Interviewer: The target is a protein-tyrosine-phosphatase from Acidiferrobacter, possibly one domain of it: MYKRRARLAFASSSPALAERAARIALARGADWVEACSCPAGAVPSACDLLVTLDRAALEACPHLPPGCRHAHWPLSTSPTDADIVSRVDGLVGGMRLLARLDGSEAPGGTCRA

The starting nanobody, numbered sequentially along its chain, is: EVQLLESGGGEVQPGGSLRLSCAASGFTFSDYIMSWYRQAPGKQREWVSYISKDGITEYAESVKGRFTISRDNAKNTLYLQMSSLRAEDTAVYYCAKDKNKNTLMINDPKGNVWGQGTLVTVKP

Backbone model:
Amino acid sequence: MYKRRARLAFASSSPALAERAARIALARGADWVEACSCPAGAVPSACDLLVTLDRAALEACPHLPPGCRHAHWPLSTSPTDADIVSRVDGLVGGMRLLARLDGSEAPGGTCRA
Amino acid sequence: EVQLLESGGGEVQPGGSLRLSCAASGFTFSDYIMSWYRQAPGKQREWVSYISKDGITEYAESVKGRFTISRDNAKNTLYLQMSSLRAEDTAVYYCAKDKNKNTLMINDPKGNVWGQGTLVTVKP
């Protein structure tokens, strides 16, 4: 199996915050991740990691699709771009490191687990 | 090296209160998000509450308004004050340290260091 980009969803009661987090994730890690925004209480059907950005999203978090992980960022009420960038870089950096360890895989060989 | 030791569990009647403690050692306690989880017999472990290094707290909906998380960084101790306890609160309660300082992995137990757990039983 090819190793595909990880599908991230950013959930918030603030659509602007969720969209901002998704845009930053794409700008910093487009080779490794797909990113979208969603409202609190929602998750895309195809999702590898749901990231909740505020209390409302954390409390409303739905049952997740099989294999979807749930991360939460305890952000202030007015997070800076630097706060979001540092967390995004941590997520993407972990994914890039794992892909490098699997870097001998040509298209078509990725274990799905 | 990293150790988390829970205490304060026991039997209590519905509507009662308990205070759980978690003594931490082997890391700079004040730098980390600390969490409580619980696991009822035959159920998956579920997140209960967290407290960030900056004192931001959140609670699972099932315990909001009844449980209060706190920390004492001078004593390297995490607390959970439980009140208005119900039968469905019966579980082993675990203190958890996330390996990340600013991201909490809610349903990824491989990334956490866990204590041994302390049993809370709410009996009618």
């Amino acid at each position: 199996m090819y190793k595909r980009r990880a599908r991230l969803a950013f959930a918030s009661s603030s659509p602007a915050l969720a969209e901002r987090a998704a845009r930053i994730a794409l700008a910093r890690g487009a080779d490794w991740v797909e990113a979208c925004s969603c409202p609190a209480g929602a998750v895309p059907s195809a999702c590898d990691l749901l990231v909740t950005l505020d209390r409302a999203a954390l409390e409303a978090c739905p049952h997740l699709p099989p294999g979807c992980r749930h991360a939460h960022w305890p952000l202030s009420t007015s997070p800076t771009d630097a706060d979001i960038v540092s967390r995004v870089d941590g997520l993407v950096g972990g994914m890039r490191l794992l892909a490098r360890l699997d870097g001998s895989e040509a298209p078509g060989g990725t274990c799905r687990a | 090296e990293v150790q988390l030791l829970e205490s304060g569990g026991g039997e209590v009647q519905p509507g009662g209160s308990l205070r759980l403690s978690c003594a931490a050692s082997g890391f700079t306690f004040s730098d980390y998000i600390m969490s409580w989880y619980r696991q009822a017999p035959g159920k998956q472990r579920e997140w209960v509450s967290y407290i960030s290094k900056d004192g931001i707290t959140e609670y699972a909906e099932s315990v909001k308004g009844r449980f209060t998380i706190s920390r004492d960084n001078a004593k390297n101790t995490l607390y959970l004050q439980m009140s208005s306890l119900r039968a469905e609160d019966t579980a082993v309660y675990y203190c958890a340290k996330d390996k990340n300082k600013n991201t909490l992995m809610i349903n990824d137990p491989k990334g956490n260091v866990w204590g041994q757990g302390t049993l809370v039983t709410v009996k009618p």

Designer: All structures and binding outcomes here are computed predictions, not measurements.

Interviewer: The first candidate is I106→N, in the binder's CDR3. The isoleucine rests against target L58, H70 and H72, and its backbone hydrogen-bonds to that of H70. What happens?

Designer: Predicted binding is reduced, so the starting design remains the parent. The candidate has no reliable pose, but a polar amide is probably a poor substitute for a hydrocarbon among a leucine and two histidine rings.

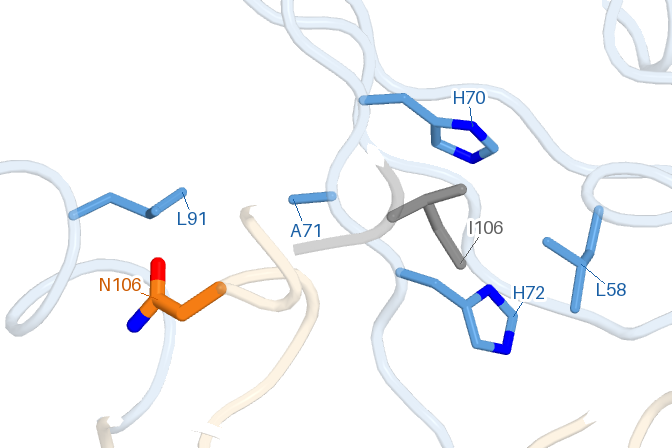
Binder edit I106→N near target L58, H70 and H72, with the old side chain gray, the new one orange and target residues blue. Dashes in these pictures mark polar contacts in a single prediction; the discussion ignores those that don't recur across predictions.

Interviewer: Nearby, binder L104 makes a backbone-to-backbone hydrogen bond with target H72. What about L104→S?

Designer: That is expected to hurt, and the binder's placement becomes uncertain. Serine has the same backbone groups, so the hydrogen bond alone doesn't explain the loss.

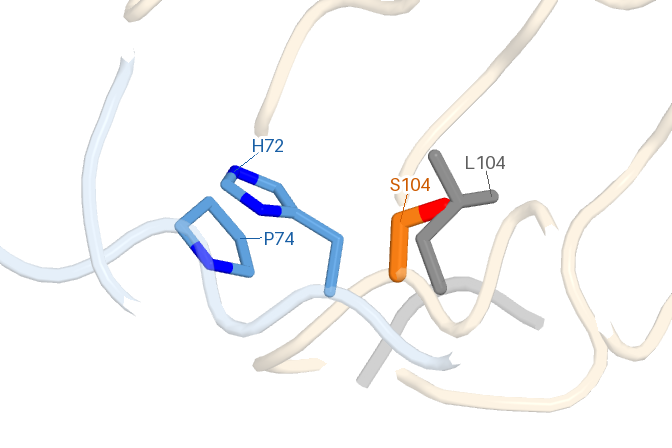
Binder edit L104→S beside target H72 and P74.

Interviewer: In the same loop, N107 hydrogen-bonds to the target backbone at C68 and H70 and lies against R69 and H70. How does N107→S fare?

Designer: It gives a predicted loss. There is no dependable pose to inspect, though serine may be too short to bridge the backbone groups that the amide reaches.

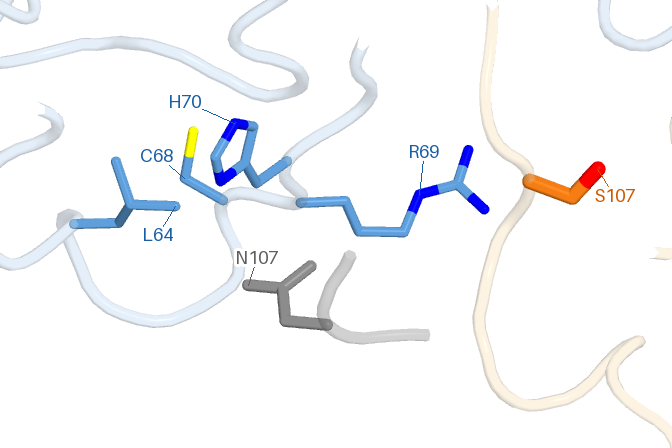
Binder edit N107→S with target C68, R69 and H70.

Interviewer: In CDR2, E58 touches target R55 and L58 and forms a salt bridge with R55, but also sits near the like charge of target E59. What does E58→W do?

Designer: The candidate is expected to be a weaker binder, and its position on the target is unresolved. Losing the salt bridge and fitting in a bulky ring may cost more than relieving the repulsion returns.

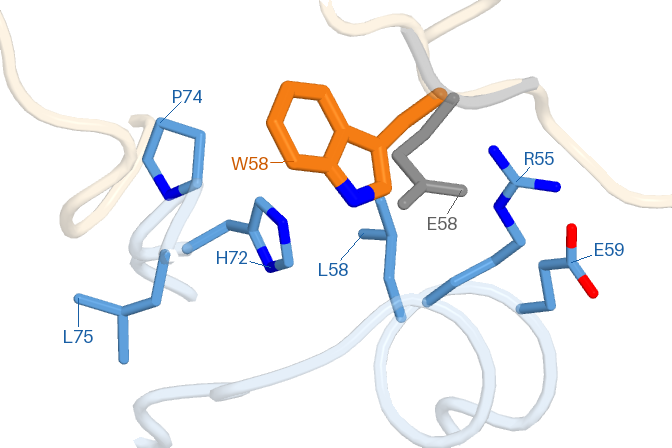
Binder edit E58→W among target R55, L58 and E59.

Interviewer: Also in CDR2, I56 leans on target P74. And I56→V?

Designer: Predicted binding is essentially unchanged, and the parent stays. Valine makes no lasting contact, and binder S52 loses its contact with P74 as well, which suggests that neither contributes much.

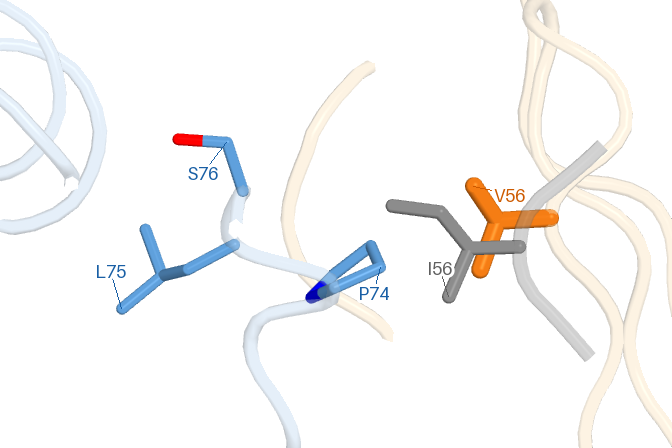
Binder edit I56→V near target P74, L75 and S76.

Interviewer: N112, in CDR3, has no consistent contact with the target. What comes of N112→H?

Designer: Predicted binding is improved, and this candidate becomes the parent. Histidine makes no consistent contact either, so the interface offers no explanation. An effect on the loop's shape is one possibility.

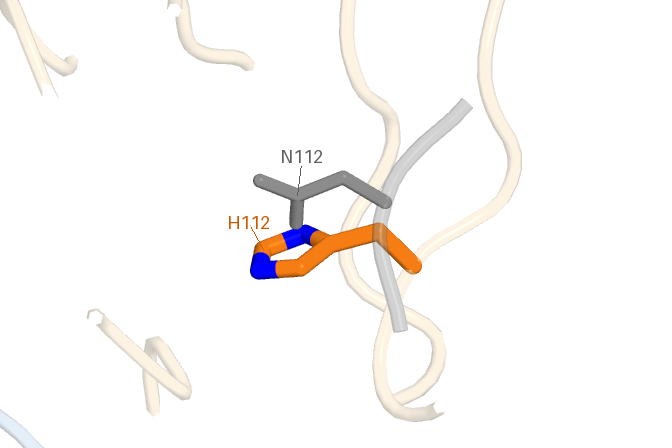
Binder edit N112→H, with no target residue close enough to draw.

Interviewer: I33, in CDR1, sits against target P74. How does I33→L compare with the new parent?

Designer: It is a predicted loss, so isoleucine stays. Leucine still meets P74, leaving the cause unclear. Perhaps moving the side chain's branch point worsens the fit against the proline ring.

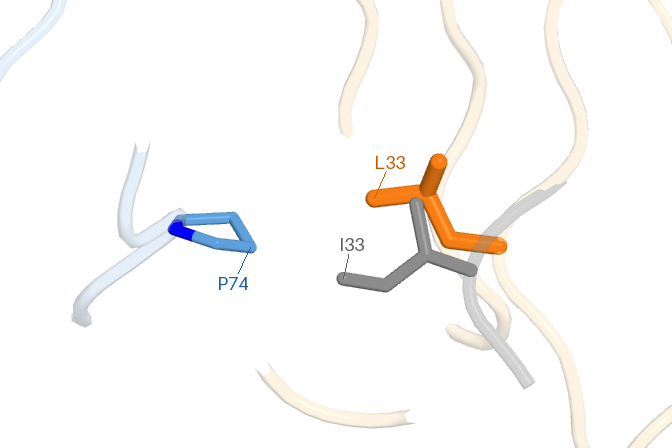
Binder edit I33→L beside target P74.

Interviewer: S52, in CDR2, also touches target P74. What about S52→F?

Designer: Predicted binding is sharply reduced. No trustworthy pose emerges, but a phenyl ring plausibly crowds a space that accommodates a small serine.

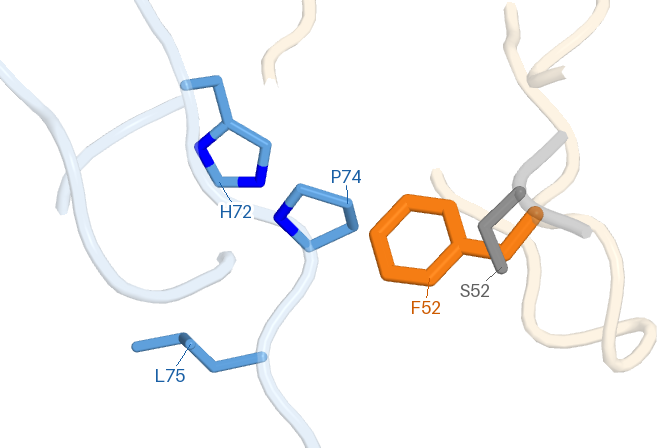
Binder edit S52→F with target H72, P74 and L75.

Interviewer: Back in CDR3, D98 makes no stable contact with the target. What does D98→S bring?

Designer: A predicted gain, so it joins H112 in the parent. Serine has no stable contact either, but binder M105 gains packing against target R69, while binder N102 loses a backbone hydrogen bond to target R87. Removing the charge may let the loop settle differently, though those changes don't clearly explain the gain.

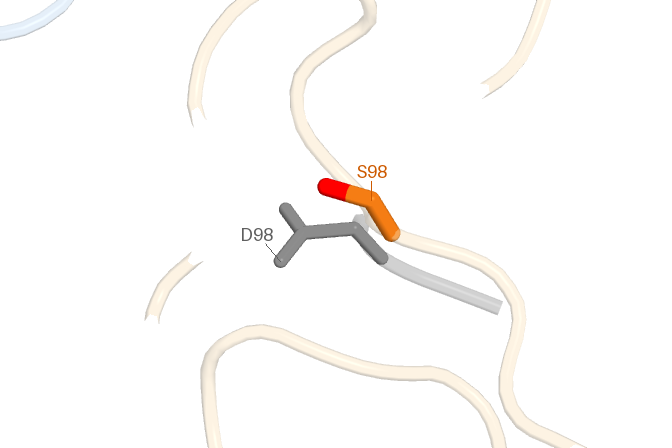
Binder edit D98→S, with no target residue near enough to show.

Interviewer: That CDR3 residue, N102, still lies against target R87. How does N102→L turn out?

Designer: It is expected to be a far weaker binder and is dropped. The nanobody adopts a different pose, with the leucine against target R69. A nonpolar side chain seems poorly suited to holding the loop beside the charged end of R87.

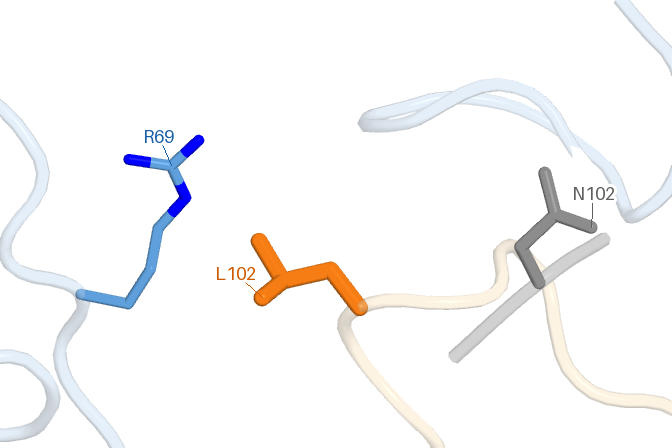
Binder edit N102→L with target R69.

Interviewer: Further along CDR3, D108 contacts target R69 and forms a salt bridge with it. What happens with D108→W?

Designer: There is a large predicted loss. Tryptophan still lies against R69, but the salt bridge is gone and the pose shifts. Binder M105 loses contact with target R69 and A71, and binder E58 is no longer near target E59. Ring packing apparently cannot replace the charge pair.

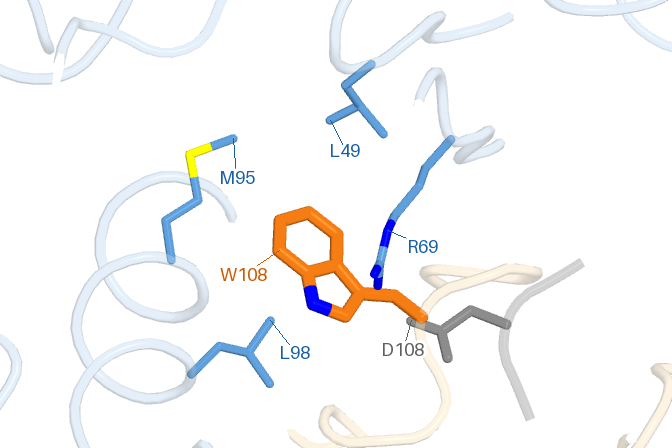
Binder edit D108→W near target L49, R69, M95 and L98.

Interviewer: Y50, in CDR2, hydrogen-bonds to target H72 and presses against both H72 and P74. And Y50→S?

Designer: That is expected to hurt badly, and the binder cannot be placed with confidence. Serine keeps a hydroxyl, but without the ring it probably neither reaches H72 nor fills the space beside P74.

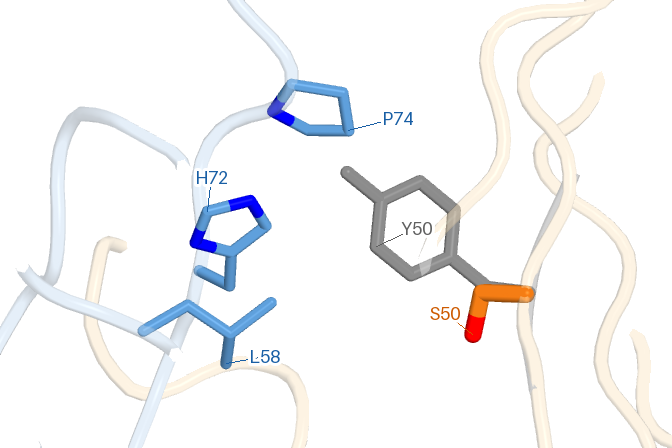
Binder edit Y50→S among target L58, H72 and P74.

Interviewer: The parent still has N102 in CDR3, touching target R87. What about N102→D?

Designer: It is expected to help, and it is carried forward with S98 and H112. Aspartate keeps the contact with R87 and adds a salt bridge. Since the two side chains are nearly the same shape, the negative charge is the likely source of the gain.

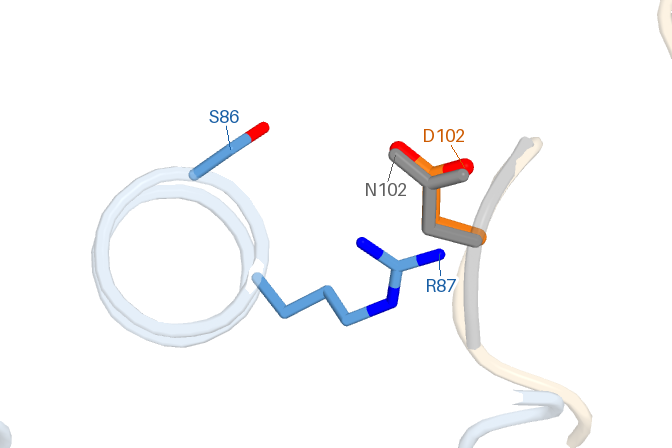
Binder edit N102→D beside target S86 and R87.

Interviewer: In this parent, binder L104 still pairs its backbone with that of target H72. How does L104→T do?

Designer: Predicted binding is reduced, so leucine stays. The backbone bond survives, and the contacts don't account for the result. With serine also predicted to hurt, leucine may support the loop's conformation in a way that small polar residues don't.

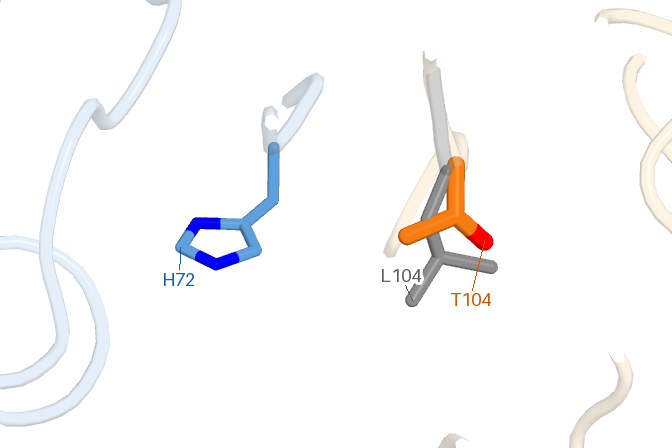
Binder edit L104→T next to target H72.

Interviewer: Binder D102 now rests on target R87 and pairs with its charge. What follows from D102→M?

Designer: A steep predicted loss, and the parent keeps aspartate. The pose changes, and methionine ends up against target R69, as leucine did. Together, the variants suggest that R87 favors an acid here, accepts an amide and holds a hydrophobic side chain poorly.

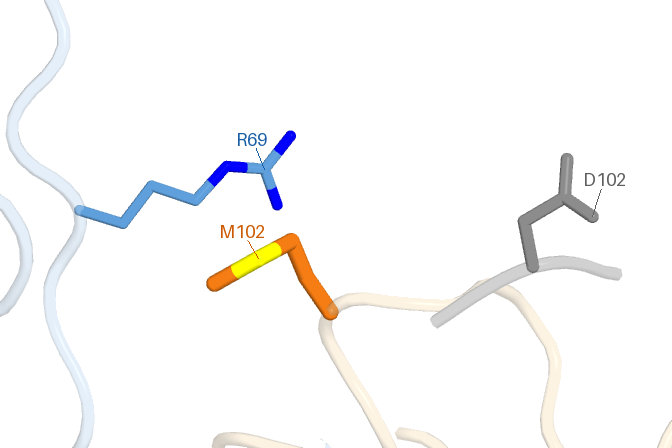
Binder edit D102→M with target R69.

Interviewer: Binder D108 still has its salt bridge with target R69. What does D108→S do?

Designer: Predicted binding is greatly reduced. The pose shifts, and serine only grazes R69. A small residue and a bulky one both fare badly here, which points to the missing charge as the shared cause.

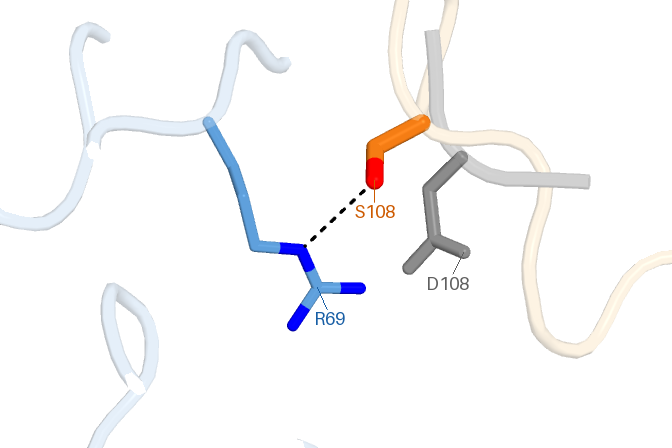
Binder edit D108→S beside target R69.

Interviewer: In CDR2, I56 remains against target P74. How about I56→W?

Designer: This candidate is expected to bind more weakly and is not kept. Tryptophan gives up P74 and just brushes target R55. Since valine loses the P74 contact at no apparent cost, the ring's bulk is the likelier problem.

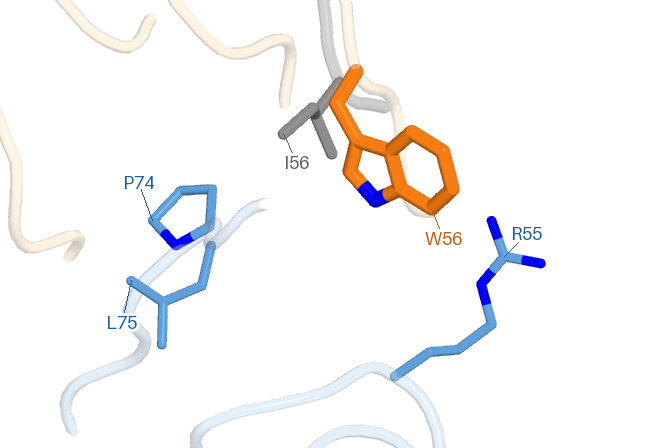
Binder edit I56→W near target R55, P74 and L75.

Interviewer: Which design comes out best overall?

Designer: The one carrying D98→S/N102→D/N112→H. It is expected to be a much stronger binder than the starting nanobody, and its interface is modelled with confidence. Its sequence is: EVQLLESGGGEVQPGGSLRLSCAASGFTFSDYIMSWYRQAPGKQREWVSYISKDGITEYAESVKGRFTISRDNAKNTLYLQMSSLRAEDTAVYYCAKSKNKDTLMINDPKGHVWGQGTLVTVKP

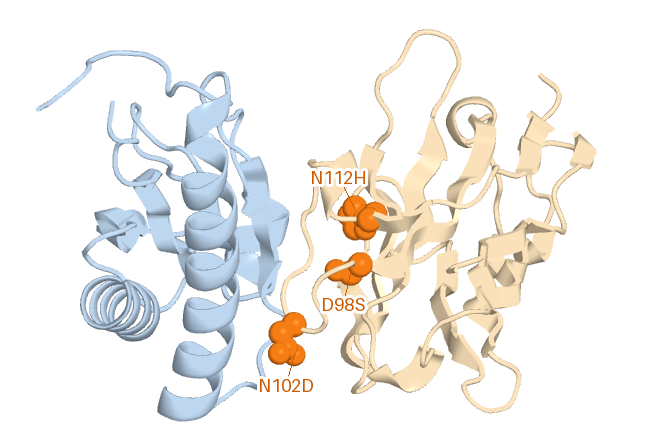
The whole final complex, with the target pale blue, the binder pale orange and the side chains of D98→S/N102→D/N112→H as orange spheres.

Interviewer: What does this target want from a binder?

Designer: The predictions favor acids facing its arginines. Binder D102 pairs with target R87 and binder D108 with target R69, and both positions are very sensitive to replacement. Binder E58 pairs with target R55 and is preferred over tryptophan.

They also favor a CDR3 that runs along the target's strand, with binder L104 and I106 making backbone hydrogen bonds to target H72 and H70. Both positions do better with their hydrophobic side chains than with the polar ones tried. Next to them, binder N107 supplies an amide that reaches the target's backbone.

Around target H72 and P74, fit seems to matter most. The binder is best served by the ring and hydroxyl of Y50, isoleucine at 33, a small residue at 52 and a modest aliphatic one, isoleucine or valine, at 56. Away from direct contact, binder S98 and H112 are each expected to help, for reasons that remain unclear.

Interviewer: And what should a design avoid?

Designer: On the binder, the predictions disfavor bulky aromatics at 52, 56 and 58, hydrophobic residues at 102 and giving up the acid at 108. They also argue against trimming Y50 or N107 to serine, and against small polar residues at 104 or 106, even where the only visible contact runs through the backbone.